A methionine set in a strand, with its flexible, oily side chain, is the signature residue of a site otherwise made mostly of loops. The site belongs to a polymer-forming cytoskeletal protein from Actinomycetes, shown here as what may be a single domain. The binder is a 113-residue nanobody.

Target sequence: MRTENGKIENRTTLTEYLQLHGMWVGDCTVTHGAHLQLHGTITGDLTVGKGSTATVHGMVSGHLTAIGRVEVAGMVVGRATGGGLTVARGAHVGR

Starting nanobody: QVQLQESGGGLVQAGGSLRLSCAASGNTFSTMIMGWYRQAPGKEREFVAAILPDGTTYYADSVKGRFTISRDNAKNTVYLQMNSLKPEDTAVYYCASMNGGYWGQGTQVTVSS

Here is the predicted structure of the unmutated complex.
């Protein structure tokens, strides 16, 4: 639904569908059944709550916690944990 | 605050090469995850490449084998060597700090057929 090529600042939660090609500055929590399609970058940590989902084609510069379903096809620099996590062939996940 | 300034863009024929540079201001460059995005007219901005402080690199599939990202921490500079350029590589290229949340104003790369 919503596509963003710029920066999103001063937000900590995502409660809607977002296709992000730009940057989310800081930590991002995806909640309330929302979906993040990440082609750009989360500069902090990404948490995906139960009932919410994300696809990571770009980069998470911090840690990923996947309670909801998250497919990583890009890069997570930090740790990636959680029962909802799927890591595609060729993706990069730290530790 | 960090400021990023790209240079090295221009017009090149398909099959040619260009080297982009990005100078960063500030005193935290050595801890930055540096990278490049690009945006072609009428298209969404897309990730191109990143380099971590320890030198680890990551590339978008569309540029693997053709582009090389590198960094020189003494000069606070990140580079993008672009070889075997194609018309579809035509875009404004943006240097970025992937953990700092900054990007520059961009430099135009135009690849003619």
């Amino acid at each position: 639904m919503r596509t963003e090529n710029g920066k999103i600042e001063n937000r900590t939660t995502l409660t809607e569908y977002l296709q992000l090609h730009g940057m989310w500055v800081g930590d991002c929590t995806v909640t309330h059944g929302a979906h993040l399609q990440l082609h750009g970058t989360i500069t902090g940590d990404l948490t995906v709550g139960k009932g919410s989902t994300a696809t990571v084609h770009g980069m998470v510069s911090g840690h990923l916690t996947a309670i909801g379903r998250v497919e990583v096809a890009g890069m997570v620099v930090g740790r990636a944990t959680g029962g909802g996590l799927t890591v595609a062939r060729g993706a990069h996940v730290g530790r | 605050q960090v400021q990023l300034q790209e240079s090295g863009g221009g017009l090149v024929q398909a099959g040619g090469s260009l080297r982009l540079s990005c100078a960063a201001s500030g005193n935290t460059f050595s801890t930055m995850i540096m990278g490049w995005y690009r945006q072609a007219p009428g298209k969404e901005r897309e990730f191109v490449a990143a380099i971590l402080p320890d030198g680890t690199t990551y590339y978008a599939d569309s540029v693997k084998g053709r582009f090389t990202i590198s960094r020189d921490n003494a000069k606070n500079t990140v580079y993008l060597q672009m070889n075997s350029l194609k018309p579809e590589d035509t875009a404004v290229y943006y240097c970025a700090s992937m953990n700092g949340g900054y990007w520059g104003q961009g430099t135009q790369v135009t690849v003619s057929s």

Every structure and every effect on binding described here is a computed prediction, not a measurement. Residues are numbered sequentially along each chain, not by an antibody scheme. Each edit is made on, and compared with, the best design so far, called the template.

## Trial 1: A96P

The binder's Ala96, in CDR3, only grazes target Met23. Would you agree that the A96P variant binds better than the template?

The prediction disagrees: it binds worse. No reliable placement on the target emerges. Proline restricts the backbone and removes an amide hydrogen, which may distort the base of CDR3.

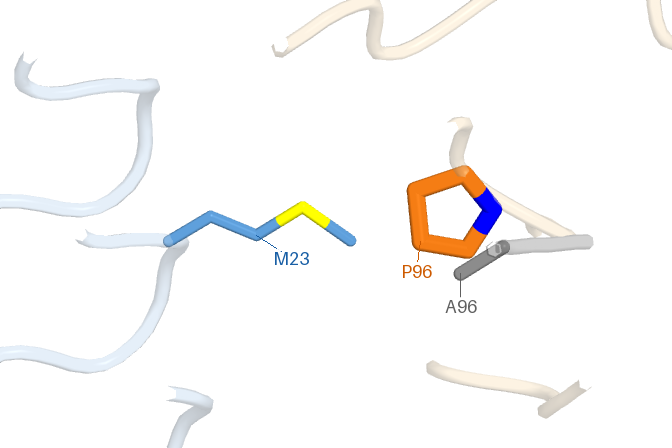
A96P is overlaid on the template's pose near Met23, with the old side chain gray, the new one orange and the target's residues blue. Here and below, any dashes link polar atoms that lie close in one sampled model; only those that persist from model to model count as bonds in the text.

## Trial 2: A96L

A96L puts a larger hydrocarbon where the binder's Ala96 skims target Met23. Does it weaken the interaction?

No, the predicted interaction is essentially unaffected. Leucine rests against Met23, and the binder's Tyr37 gains a hydrogen bond to the backbone of target Gly40. There seems to be room here, but filling it brings no clear benefit, so alanine stays.

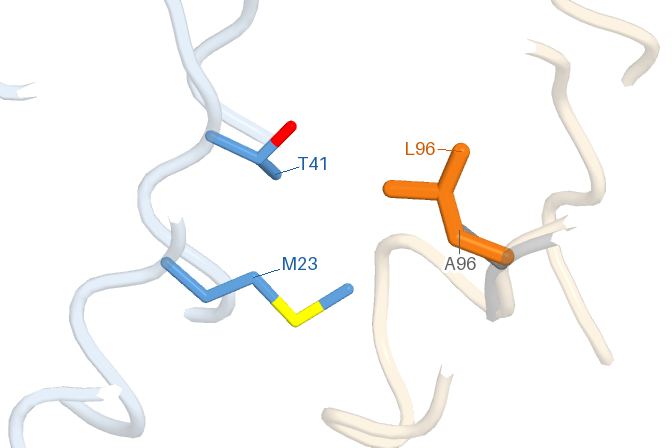
A96L is shown with target Met23 and Thr41.

## Trial 3: G101F

The binder's Gly101, in CDR3, hydrogen-bonds through its backbone to target Lys7. How does G101F alter the interaction?

The modelled interaction is diminished. The variant finds no convincing docking position, perhaps because the ring crowds a spot where the backbone needs to approach closely.

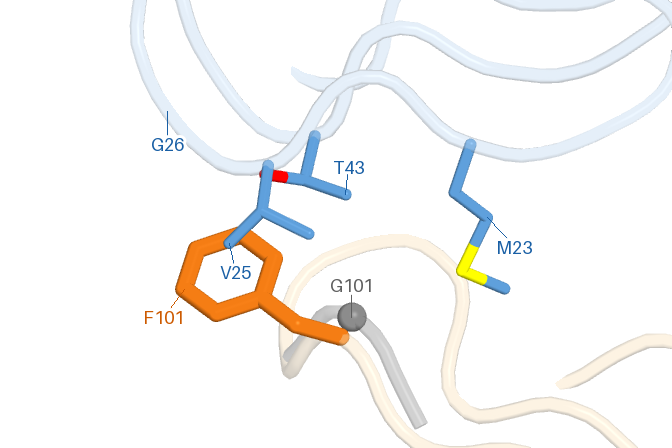
G101F is overlaid on the template's pose, with target Met23, Val25, Gly26 and Thr43.

## Trial 4: N99M

The binder's Asn99, in CDR3, brushes target Thr43 and Ser61. The N99M variant is a better binder than the template: agree or disagree?

Disagree; it is predicted to bind worse. Its position on the target becomes uncertain. Asparagine's short polar amide may support the loop's shape in a way that methionine cannot.

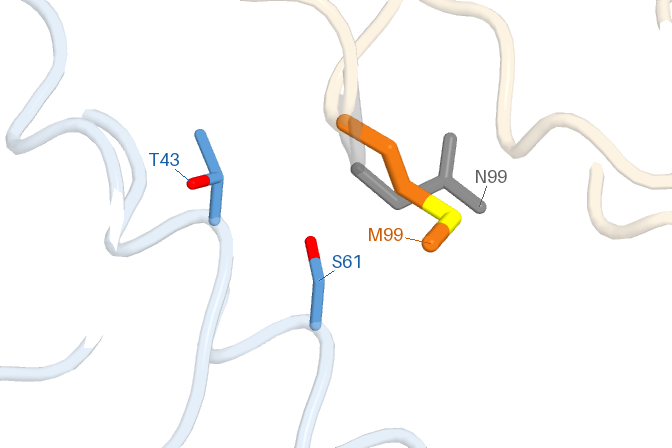
N99M is overlaid on the template's pose, with target Thr43 and Ser61.

## Trial 5: Y102T

The binder's Tyr102, in CDR3, makes glancing contact with target Met23. Does Y102T weaken the interaction?

No, computed binding is about the same. Threonine lightly touches target Lys7 and Met23, and the lost ring apparently contributes little. The template keeps its tyrosine.

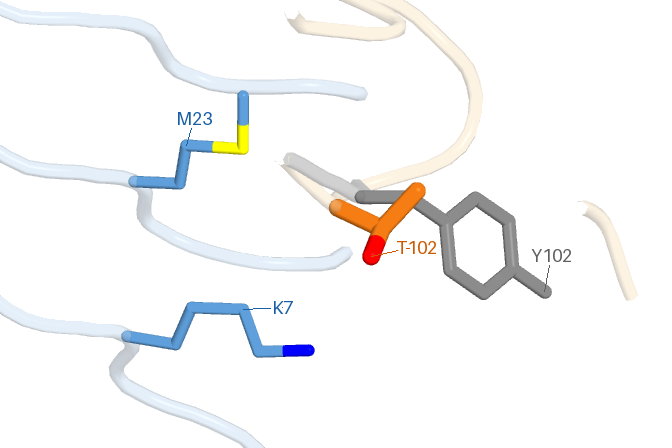
Y102T is shown with target Lys7 and Met23.

## Trial 6: G101W

G101W places the largest side chain at the binder's Gly101, whose backbone bonds to target Lys7. What happens to the interaction?

It is predicted to diminish. No dependable complex forms in the model, suggesting that an indole ring fits this part of the loop poorly.

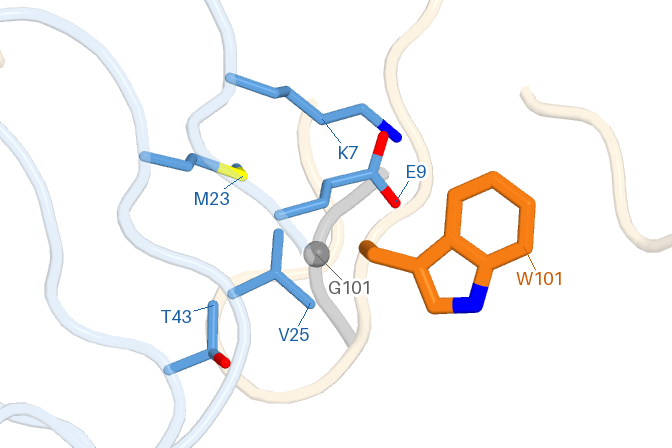
G101W is overlaid on the template's pose, with target Lys7, Glu9, Met23, Val25 and Thr43.

## Trial 7: G101M

G101M gives the binder's Gly101, the backbone partner of target Lys7, a flexible, unbranched side chain. Would you agree that this makes a better binder?

The prediction says it binds worse. The variant has no well-defined placement. Since even a pliable chain is disfavored, the position may need glycine's tiny size or its unusual backbone angles.

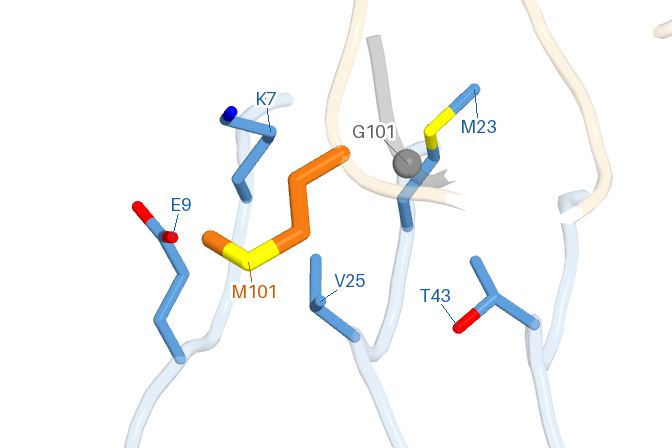
G101M is overlaid on the template's pose, with target Lys7, Glu9, Met23, Val25 and Thr43.

## Trial 8: L52W

The binder's Leu52, in CDR2, lies against target Val77. Does L52W weaken the interaction?

Yes, it weakens the predicted interaction. The binder no longer settles clearly on the target. Both residues are hydrophobic, so the likelier problem is the size and rigid shape of tryptophan.

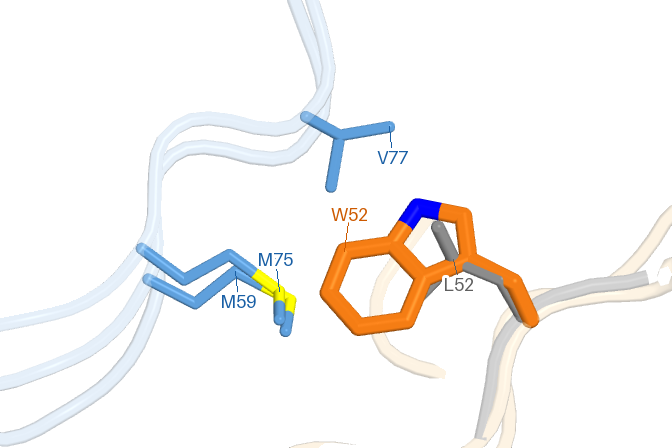
L52W is overlaid on the template's pose, with target Met59, Met75 and Val77.

## Trial 9: T57A

The binder's Thr57, in CDR2, has no lasting contact with the target. How does T57A alter the interaction?

The computed interaction is enhanced, and T57A joins the template. Alanine makes no consistent contact either, so the contacts do not explain the gain. An indirect effect on CDR2's shape is possible.

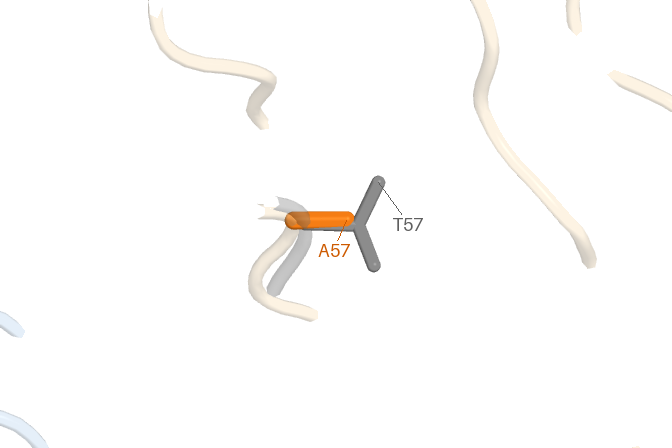
T57A is shown with no target residue close enough to draw.

## Trial 10: T56W

The binder's Thr56, next door in CDR2, also lacks a regular partner on the target. The T56W variant binds better than the template: agree or disagree?

Agree; it is predicted to bind far better, and T56W is carried forward. Tryptophan presses against target Met75, His92 and Arg95, and the binder's Leu52 now meets Arg95 too. The broad ring probably reaches a patch that threonine cannot, and aromatic faces pair well with methionine's sulfur, histidine's ring and arginine's flat, charged tip.

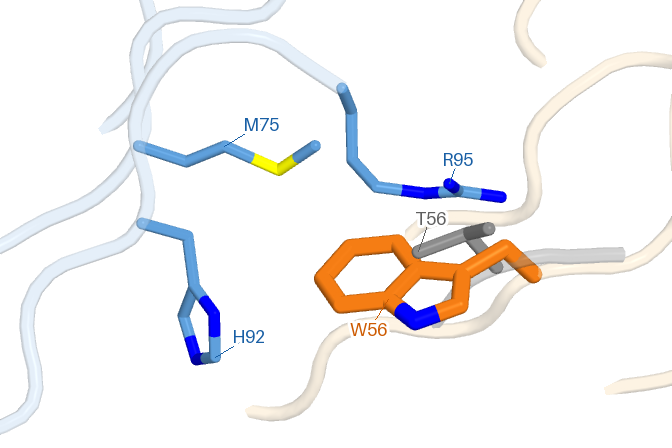
T56W is shown with target Met75, His92 and Arg95.

## Trial 11: N99T

N99T keeps a small polar residue where the binder's Asn99 grazes target Thr43 and Ser61. Does it weaken the interaction?

Yes, predicted binding is far weaker. The nanobody docks differently, with its Thr99 just reaching target His39, His57 and Gly58. Polarity alone seems insufficient, and asparagine's particular geometry may matter.

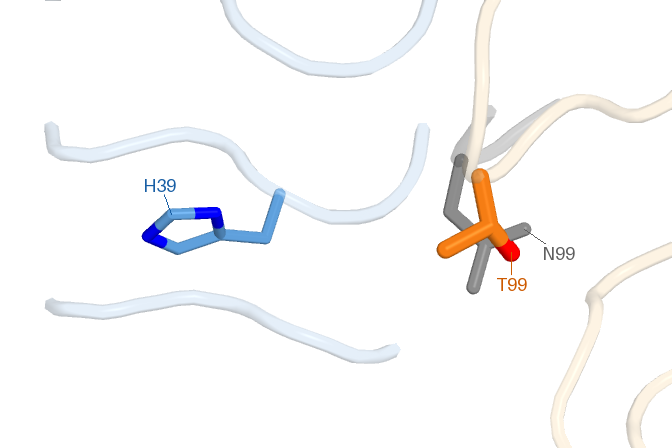
N99T is shown with target His39, the template laid onto the variant's pose.

## Trial 12: D54E

In the current template, the binder's Asp54, in CDR2, forms a salt bridge with target Arg95. What does D54E do to the interaction?

The modelled interaction is diminished. Glutamate loses the bridge and scarcely meets Arg95. The charge is the same, so the extra methylene probably carries the carboxylate out of position.

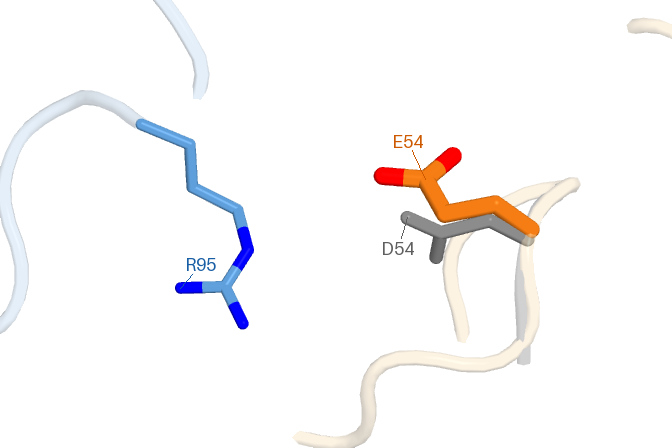
D54E is shown with target Arg95.

## Trial 13: N99L

N99L swaps the binder's Asn99, in faint contact with target Thr43 and Ser61, for a nonpolar residue of similar size. Would you agree that the variant is a better binder?

The prediction disagrees strongly: it binds far worse. No trustworthy arrangement of the pair emerges. Matching asparagine's size without its amide appears not to be enough.

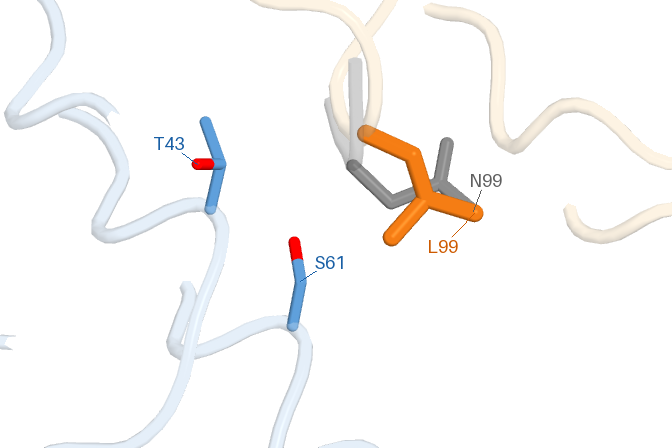
N99L is shown with target Thr43 and Ser61.

## Trial 14: M98K

The binder's Met98, in CDR3, nestles against target Met59 and makes a backbone hydrogen bond to target Ser61. Does M98K weaken the interaction?

Yes, the computed interaction weakens greatly. The variant cannot be placed with confidence. Lysine is similarly long and flexible, but burying its charge against a methionine is likely to be costly.

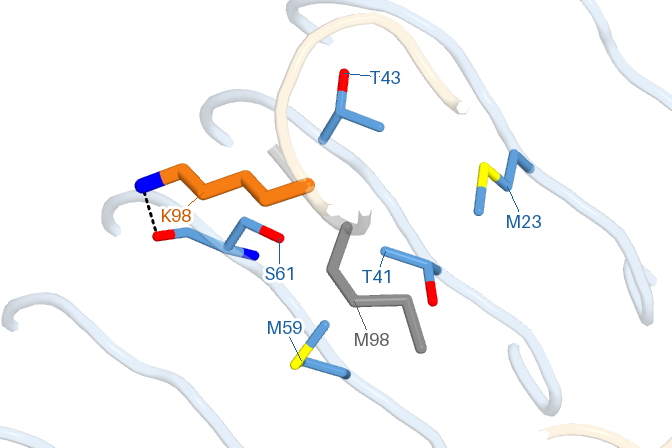
M98K is shown with target Met23, Thr41, Thr43, Met59 and Ser61.

## Trial 15: G101L

G101L adds a branched hydrocarbon at the binder's Gly101, still bonded through its backbone to target Lys7. How does the interaction change?

It is sharply diminished in the prediction. No clear binding mode remains. Aromatic, unbranched and branched replacements all lose ground, which points to a need for glycine's compactness or backbone freedom.

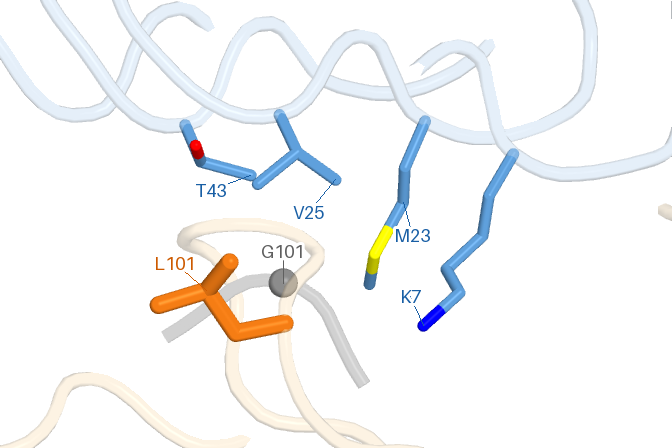
G101L is overlaid on the template's pose, with target Lys7, Met23, Val25 and Thr43.

## Trial 16: G100S

The binder's Gly100, in CDR3, just skims target Val25. The G100S variant is a better binder than the template: agree or disagree?

Agree; it is expected to bind better, and G100S enters the template. Serine only brushes target Val25 and Thr43, which hardly explains the gain. It may steady the loop, being less flexible than glycine.

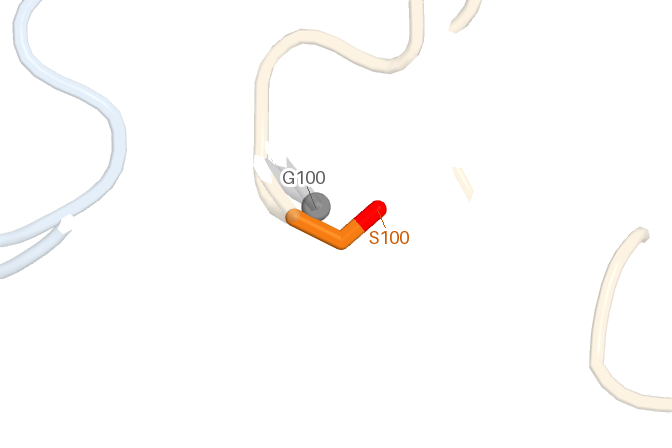
G100S is shown with no target residue close enough to draw.

## Trial 17: Y58G

The binder's Tyr58, in CDR2, leans on target Met75 and His92. Does Y58G weaken the interaction?

Yes, predicted binding falls steeply. Glycine retains only a trace of those contacts, and the binder's Leu52 also loses its packing against Met75. The ring probably both covers this patch and supports its neighbors.

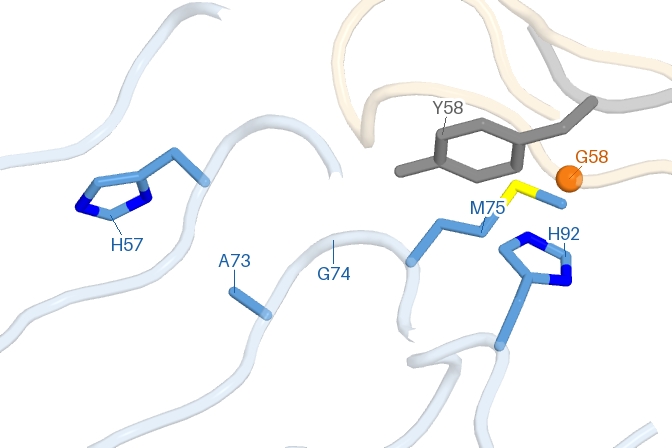
Y58G is shown with target His57, Ala73, Gly74, Met75 and His92.

## Trial 18: N99R

N99R puts a long, positive side chain where the binder's Asn99 lightly meets target Thr43 and Ser61. How does it alter the interaction?

The modelled interaction is diminished. Arginine gains a backbone hydrogen bond to Thr43, so the contacts alone do not account for the loss. As with the other replacements, asparagine's possible role in shaping the loop may be what is missing.

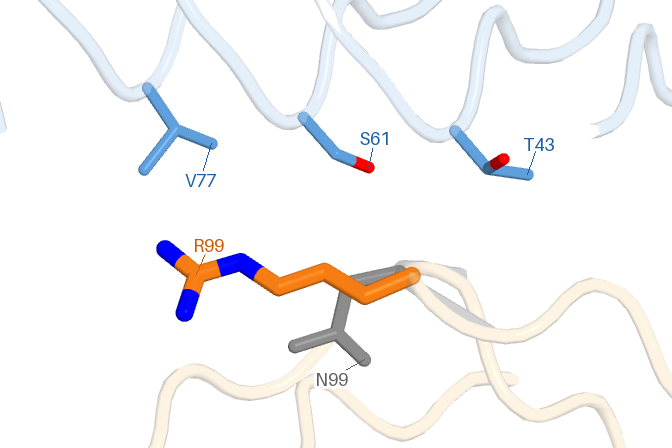
N99R is shown with target Thr43, Ser61 and Val77.

## The resulting design

The best design overall is T56W/T57A/G100S. It is predicted to bind far better than the starting nanobody, and its interface is modelled with confidence.

Final sequence: QVQLQESGGGLVQAGGSLRLSCAASGNTFSTMIMGWYRQAPGKEREFVAAILPDGWAYYADSVKGRFTISRDNAKNTVYLQMNSLKPEDTAVYYCASMNSGYWGQGTQVTVSS

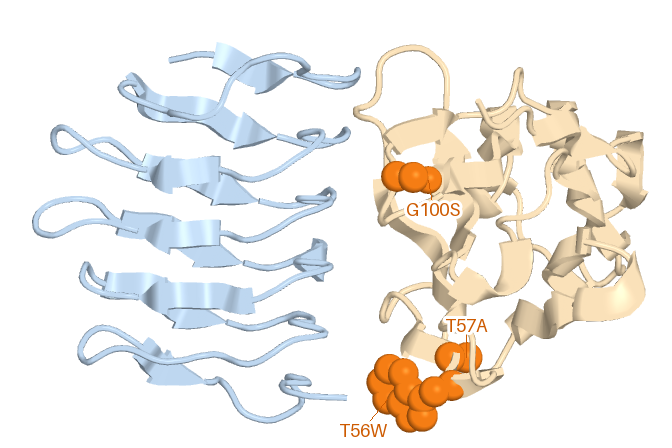
The whole final complex has the target in pale blue, the binder in pale orange and the side chains changed by T56W/T57A/G100S as orange spheres.

## What this target wants

The predictions favor an aromatic CDR2. The binder's Trp56 and Tyr58 cover target Met75 and His92, while its Trp56, Leu52 and Asp54 gather around target Arg95. Fit seems to count as much as chemistry, since leucine is preferred to tryptophan at binder position 52, and aspartate to glutamate at 54. Alanine is favored over threonine at 57, for reasons the contacts leave open.

In CDR3, the predictions favor a hydrophobic Met98 against target Met59, asparagine at 99, serine at 100 and a glycine at 101 whose backbone bonds to target Lys7. Leucine at 96 and threonine at 102 are tolerated without benefit.

Several unedited binder residues also carry the modelled interface, though no trial tests their importance. Ile33 meets target Met59 and Val77, and Ala50 meets target Met59. In the framework, Tyr37 hydrogen-bonds to target Thr41, Glu44 and Arg45 engage target Asn5 and His21, and Trp103 rests on target Lys7, Gly22 and Met23.

The predictions argue against giving the binder proline at 96, a positive charge at 98 or bulk at 101, and against enlarging Leu52, lengthening Asp54, replacing Asn99 or stripping the ring from Tyr58.